# Substitutions in an antibody Fv directed at selenocysteine-specific elongation factor

Target, selenocysteine-specific elongation factor from a bioreactor metagenome (possibly a single domain): MKEEIIKEFKNLKFSPPKYTDMVAKQKDKAGFKMVYDSLIDQSIIIRLNEECTLLNEDYNSGKELIKKYIIENGSIAAGSARELLNTNRKYAVAILEHLDSIKFTKRIENDRVLF

Starting Fv: VH: EVQLVESGGGLIQPGGSLRLSCAASGLTLKKLSMSWVRQAPGKGLEWVSVISPVGDTYYADSVKGRFTISRDNSKNTLYLQMNSLRAEDTAVYYCARKRYGLSSWGQGTLVTVSS VL: DIQMTQSPSSLSASVGDRVTITCQASQDVDDDLNWYQQKPGKAPKLLIYDADNLETGVPSRFSGSGSGTDFTFTISSLQPEDIATYYCQQGYYNLLTFGQGTRLEIK

Co-folded model of the target and the binder:
């Protein structure tokens, strides 16, 4: 169960599986939730907000990619982050907002710069 | 000003291999997500593959294990290596830039897989 | 895989009519739903992205709405040049899927 969850996150990277989609496939939903929550506690996956969770190693890779992009281009917009990470609007915004919250990036209107 | 030009299509026997090229001008492919989409004669659109700016690749189940998407940044060219071709792979193959949707398309190149 | 079902498969309408095409996803795709126009012998053209955003240079008679699983594409006043096949497409999980297409003809 644990290894299967990690494999799905590894396969989907910056467009991770929805919790509701994964739990709907499980016979033991309470057991699934316990294993899933333990992955968060162990920092194998990182919860950015109520709806967005991804593999911690992918989050860190995305953080470095966004940093590199901002150094090269001056700033990054959500649409550019979406293309850079090959993801969707929800995850691009969630990642950027989390980077804002840890003072890695700073929002200026529609763009982000390094903090 | 943006142009995507596919080439490499042709007639091939089942079990054969073929490499499609998509030459880009007005765009720098290393910074972009790029996709292949195919359309069998008289049929609808079928997504085939995407490659992210950082080289992550994704494939439709119908081609996984047989097709490989890649790019050569020095030639600003996207490739689709197609192995173990089947009759059902007969289609016009388009390359396209993936932003939020598939925003720029080439003209297509026809691949016919027939005895 | 996320399946996309378009309705109707084909339709005929008169110039000036309001045309509506629907698209249903088998799973929640948030607003990651795009609409394309394809004229015979041509490459597809992106019209609407992220459910309701008009692509640059696309006439304002085209619009989209919806979120989650149910999406609608509308042509407010059909023009002769709108003869085409229309496709919806989801991209939420980087595993893009298209609807089967809707062929639009002018009466």

The site spans helices and loops. Target residues K13, K18, R82, R89 and K90 make it largely basic, with acids at D21 and E83 and nonpolar surface at L12, L65 and L84. Numbering is sequential along each chain; binder residues carry VH or VL, and unprefixed residues belong to the target. All structures are modeled, and every binding outcome is computed from them rather than measured.

## Step 1: VH Y100 to F

If we substitute Y to F at VH position 100, we see tighter predicted binding. The tyrosine's backbone hydrogen bond to R82 gives way to phenylalanine packing against G79 and R82, suggesting that this helical surface suits a nonpolar ring. Although VL Q27 and VL Y93 lose contacts, the variant becomes the baseline.

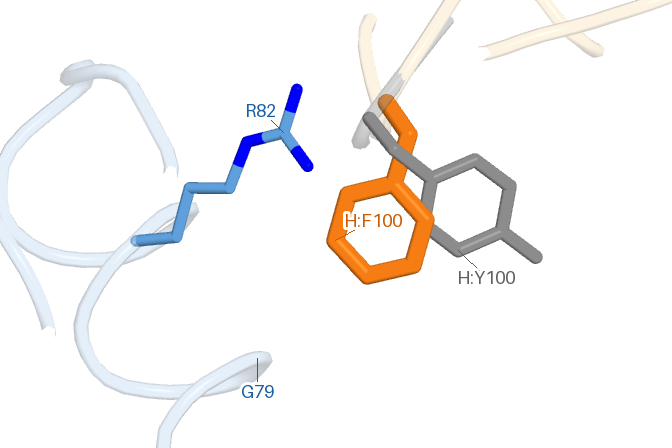
VH Y100 to F beside G79 and R82, with the old side chain gray, the new one orange and target residues blue. Dashes in these pictures mark polar contacts in a single prediction; the text goes by what most predictions agree on, which may be fewer bonds.

## Step 2: VH S33 to V

S to V at VH position 33, compared with the baseline, is predicted to preserve affinity. A hydrogen bond to the E83 backbone is exchanged for packing against E83 and N86, apparently an even trade. The baseline keeps serine.

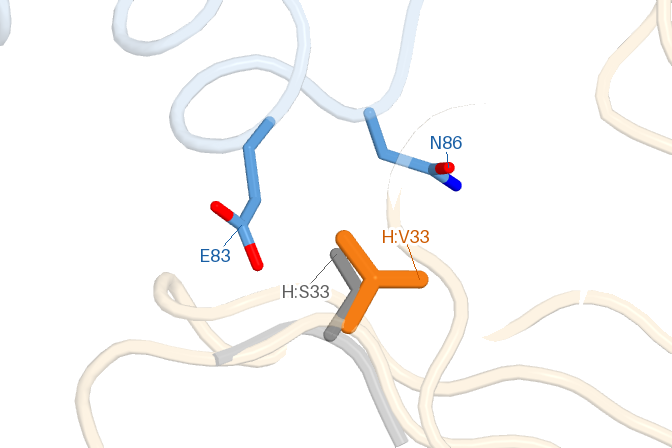
VH S33 to V beside E83 and N86.

## Step 3: VL Y93 to F

Here is what Y to F at VL position 93 does: it leaves predicted affinity unchanged. Both rings only graze L12, S15 and P16, so the hydroxyl probably contributes little here. Tyrosine stays.

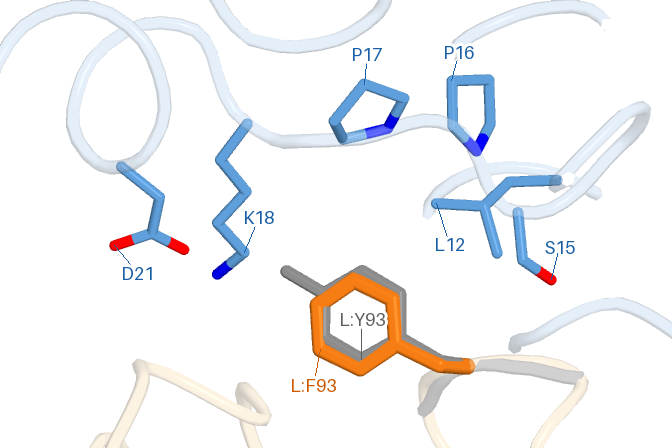
VL Y93 to F near L12, S15, P16 and D21.

## Step 4: VH Y58 to F

We try Y to F at VH position 58; binding holds steady in the model. Tyrosine skims N11, K13 and N86, whereas phenylalanine rests against K13 without evident benefit. The substitution is not retained.

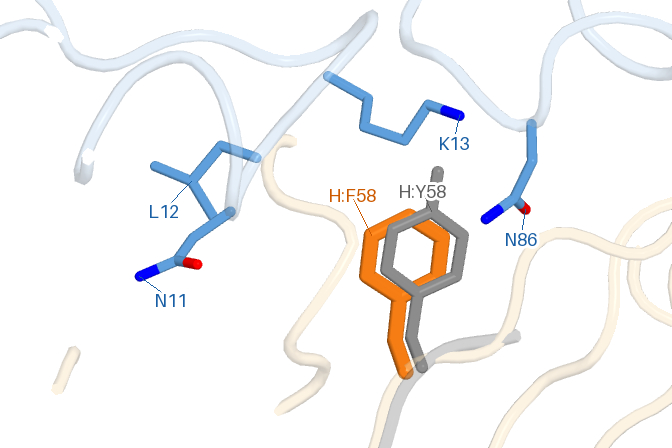
VH Y58 to F near N11, K13 and N86.

## Step 5: VL Q27 to N

If we introduce Q to N at VL position 27, predicted binding stays level. The shorter amide hydrogen-bonds to D21, and VL Y93 regains contacts with P16, P17 and K18. These additions leave the flat result unexplained, and the baseline stands.

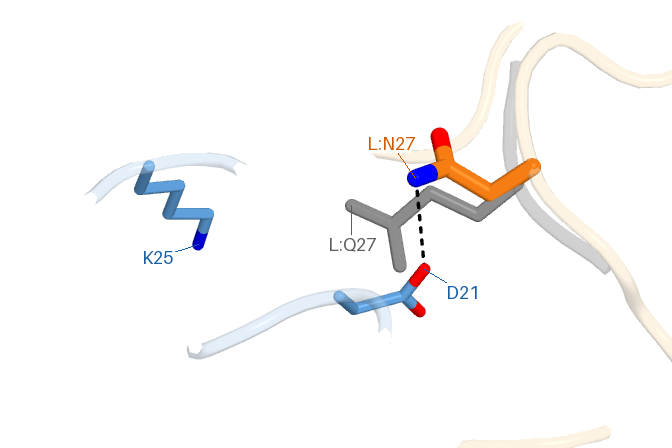
VL Q27 to N near D21 and K25.

## Step 6: VH F100 to G

F to G at VH position 100 is predicted to reduce affinity relative to the baseline. Glycine cannot replace the ring's packing against G79 and R82, and VL Y92 loses its backbone hydrogen bond to N88. Gains elsewhere apparently fail to compensate, so phenylalanine stays.

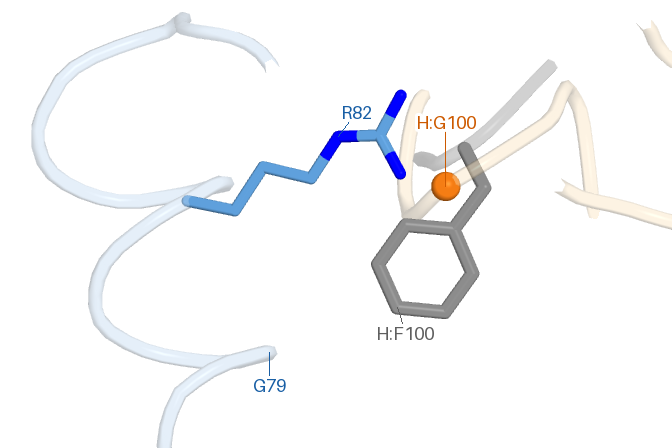
VH F100 to G beside G79 and R82.

## Step 7: VH P53 to A and VL D31 to W

Here is what P to A at VH position 53 and D to W at VL position 31 do together: they lower predicted affinity. Alanine gives up proline's packing against E83 and L84, while tryptophan forfeits the salt bridge to R89. Either loss could be responsible, and neither substitution is kept.

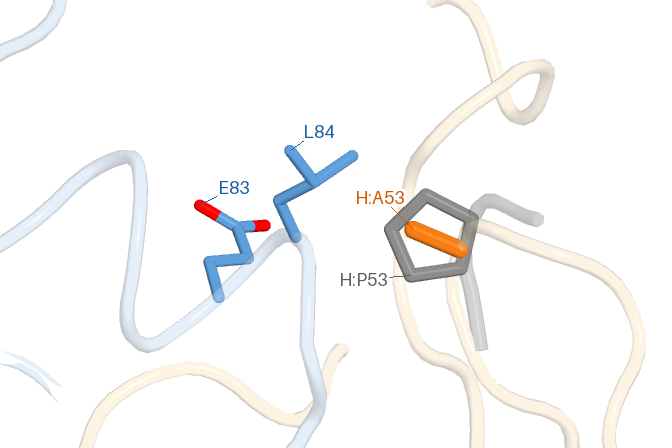
VH P53 to A beside E83 and L84.

## Step 8: VL D28 to Q

We try D to Q at VL position 28; modeled binding drops. Both residues merely brush K18, so direct contacts do not explain the result. Removing negative charge near a basic patch may matter. Aspartate stays.

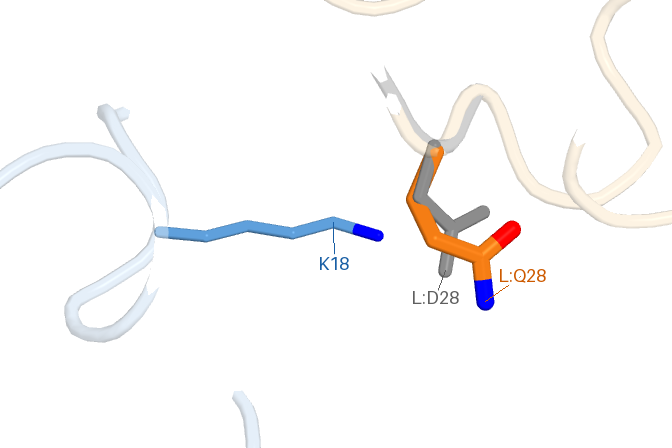
VL D28 to Q near K18.

## Step 9: VH D56 to L and VL Y92 to K

If we combine D to L at VH position 56 with Y to K at VL position 92, we see much looser predicted binding. Leucine lies against K13 and F14 but cannot keep the K13 salt bridge. Lysine pairs with D21, giving up tyrosine's packing against K18 and N88 and its backbone hydrogen bonds to S15 and N88. VL D30 also loses its bridge to K18. The two effects cannot be separated, and the pair is discarded.

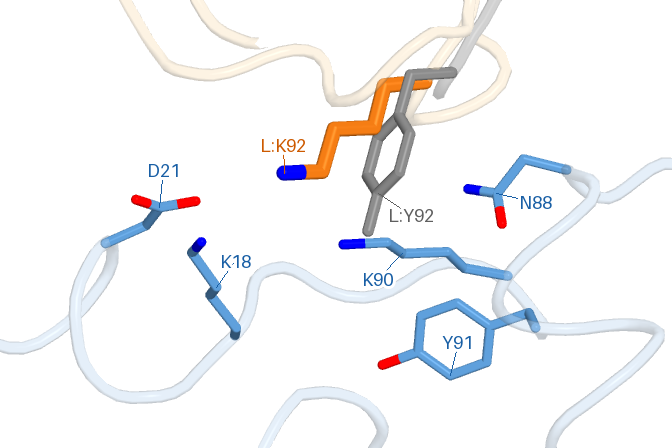
VL Y92 to K near K18, D21 and N88.

## Step 10: VL Y92 to R

Against the baseline, Y to R at VL position 92 is predicted to reduce affinity. Arginine hydrogen-bonds to the P16 backbone and still lies along K18, but brings two positive charges together and loses tyrosine's interactions with S15 and N88. Both effects plausibly contribute, and tyrosine stays.

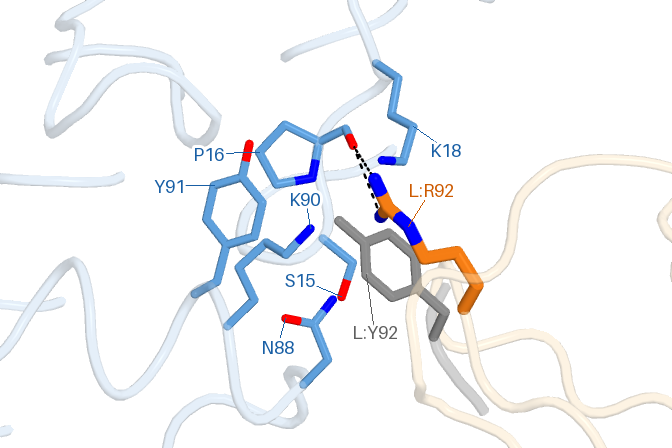
VL Y92 to R near S15, P16, K18 and N88.

## Step 11: VH S33 to W and VH Y58 to W

Here is what S to W at VH position 33 and Y to W at VH position 58 do: they sharply lower predicted affinity. In the baseline, serine bonds to the E83 backbone and tyrosine makes only glancing contact. The variant cannot be placed reliably on the target, so crowding by the larger rings is only a conjecture. Neither is kept.

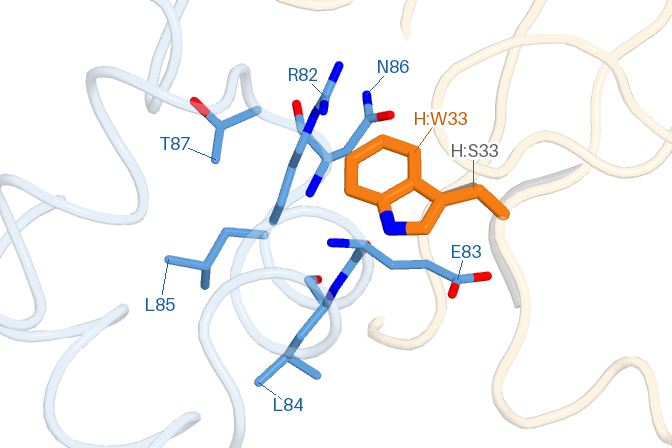
VH S33 to W, overlaid on the earlier design's pose, near R82, E83 and N86.

## Step 12: VL D31 to A and VL Y93 to L

We try D to A at VL position 31 with Y to L at VL position 93; computed binding holds steady. Alanine loses the R89 salt bridge, and leucine, like tyrosine, only skims L12, S15, P16 and P17. That bridge seems dispensable, unless leucine offsets its loss. The baseline is unchanged.

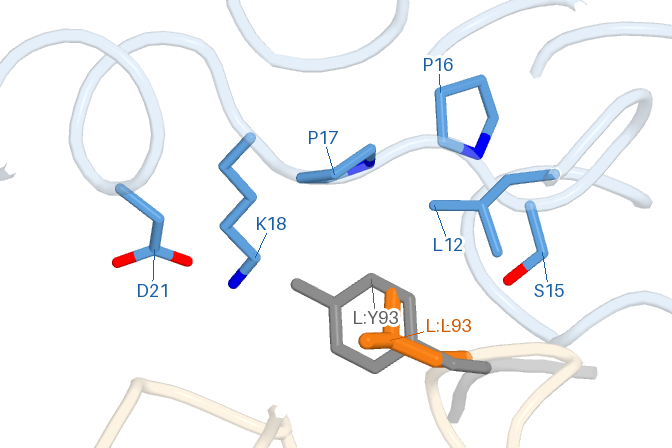
VL Y93 to L near L12, S15, P16 and P17.

## Step 13: VH S33 to K

If we introduce S to K at VH position 33, predicted binding becomes far looser. Lysine replaces serine's hydrogen bond with a salt bridge to E83 and also bonds to N86. However, VH R97 loses its bridge to E83, VH K98 loses its bond to N86 and approaches the like-charged R82, and VL D30 loses its bridge to K18. The lysine appears to displace established partners in an already positive region. It is not kept.

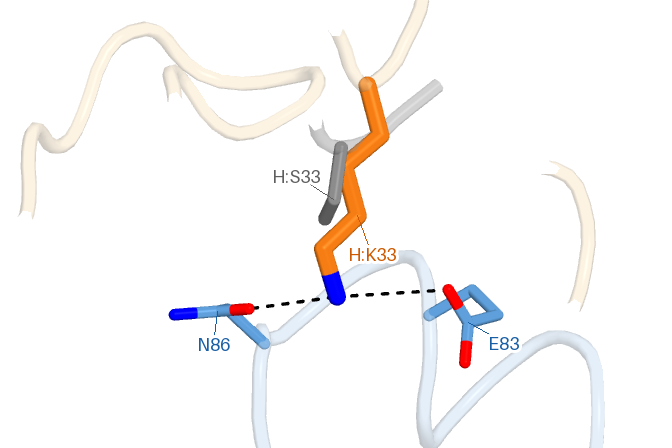
VH S33 to K beside E83 and N86.

## Step 14: VL D50 to S

D to S at VL position 50, compared with the baseline, is expected to reduce affinity. A salt bridge to R82 dwindles to marginal contact, suggesting that the charge pair matters. Aspartate stays.

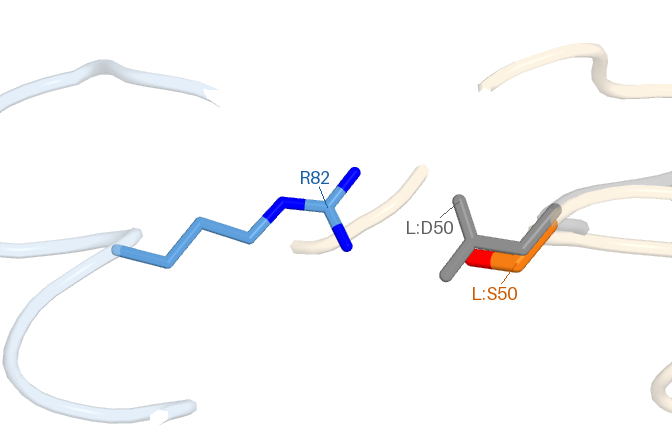
VL D50 to S beside R82.

## Step 15: VL N94 to P

Here is what N to P at VL position 94 does: it raises predicted affinity. Asparagine's hydrogen bonds to S15, N86 and the L12 backbone give way to proline packing against L12, while VL Y93 settles against P17. Nonpolar contact and a stiffer CDR-L3 may outweigh bonds that compete with water. This variant becomes the baseline.

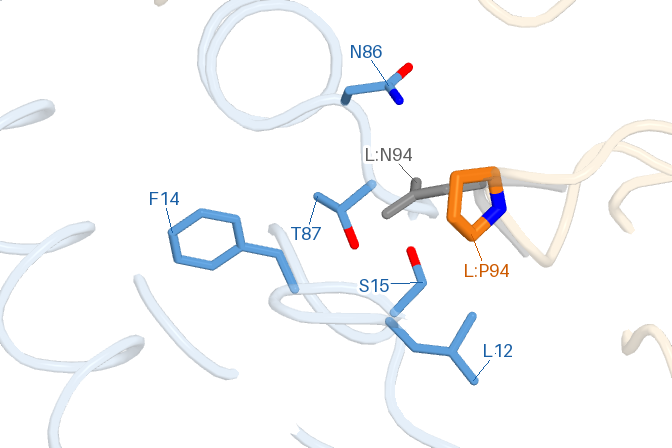
VL N94 to P near L12, S15 and N86.

## Step 16: VH S33 to V and VL D30 to E

We try S to V at VH position 33 with D to E at VL position 30; binding rises in the model. Valine again trades a hydrogen bond for packing against E83 and N86. The longer glutamate keeps the salt bridges to K18 and K90 and adds packing against both. Nearby, VH R99 gains a bridge to E83 as VH P53 loses its packing there.

Valine alone is neutral on the earlier baseline, which hints at a role for glutamate, but glutamate is never tested alone. Both are carried forward.

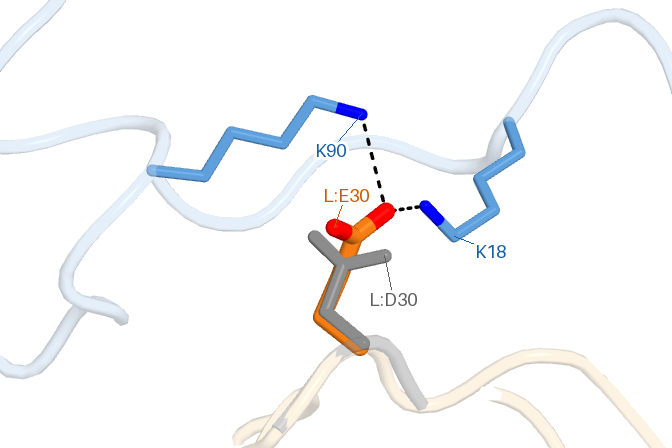
VL D30 to E beside K18 and K90.

## Step 17: VH V50 to N

If we introduce V to N at VH position 50, we see looser predicted binding. Neither residue does more than graze N86, so the cost is probably indirect: VH K98 loses its bond to N86, VL Y93 loses interactions with S15 and K18, and VL E30 approaches the like-charged E51. Valine stays.

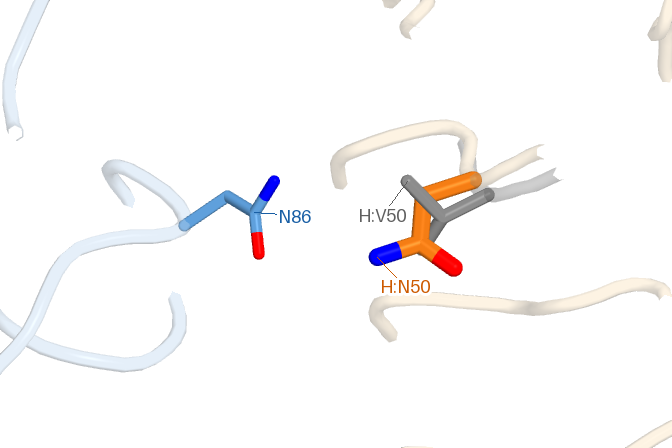
VH V50 to N near N86.

## Step 18: VL D31 to Y

Relative to the baseline, D to Y at VL position 31 is predicted to preserve affinity. The R89 salt bridge disappears and tyrosine finds no stable partner, although VL D32 gains a hydrogen bond to the R89 backbone. The bridge again seems dispensable. The baseline keeps aspartate.

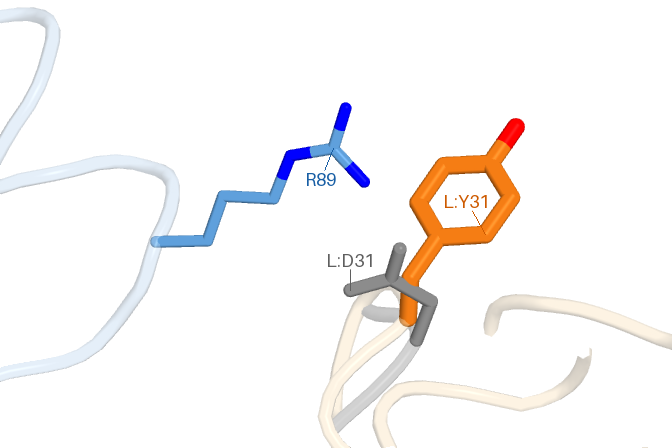
VL D31 to Y near R89.

## The design with VH V33, VH F100, VL E30 and VL P94

The best design comes from step 16 and is predicted to bind far better than the starting Fv.

Final sequence: VH: EVQLVESGGGLIQPGGSLRLSCAASGLTLKKLVMSWVRQAPGKGLEWVSVISPVGDTYYADSVKGRFTISRDNSKNTLYLQMNSLRAEDTAVYYCARKRFGLSSWGQGTLVTVSS VL: DIQMTQSPSSLSASVGDRVTITCQASQDVEDDLNWYQQKPGKAPKLLIYDADNLETGVPSRFSGSGSGTDFTFTISSLQPEDIATYYCQQGYYPLLTFGQGTRLEIK

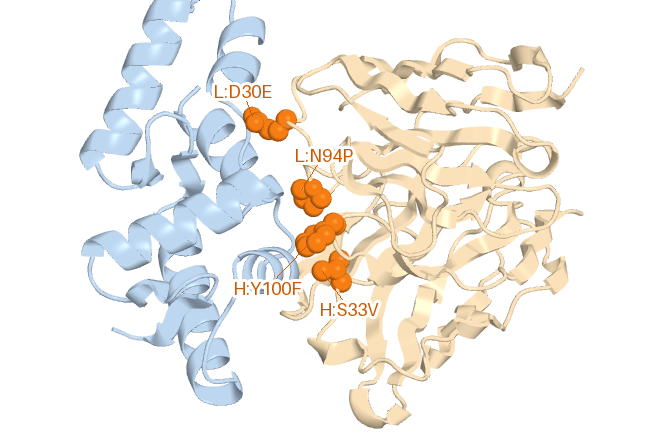
The final complex, with the target pale blue, the binder pale orange and side chains that differ from the start as orange spheres.

## What the target wants from a binder

The predictions favor acids facing the target's basic residues: VL D50 at R82, VL E30 at K18 and K90, and VL D28 near K18. VL D32 and VH D56 add bridges to R82 and K13, while VH R97, VH K98 and VH R99 engage E83 and N86, although none of these is tested individually.

They also favor close packing, with phenylalanine at VH 100 against G79 and R82, tyrosine at VL 92 against K18 and N88, and proline at VL 94 against L12. VH 33 suits a small, uncharged residue such as valine or serine, whereas VL 31 and VL 93 appear more tolerant.

The models argue against adding positive charge at VH 33 or VL 92, removing the ring at VH 100, neutralizing VL 28 or VL 50, placing asparagine at VH 50, or pairing tryptophans at VH 33 and VH 58. A new salt bridge is unlikely to help when it displaces established contacts.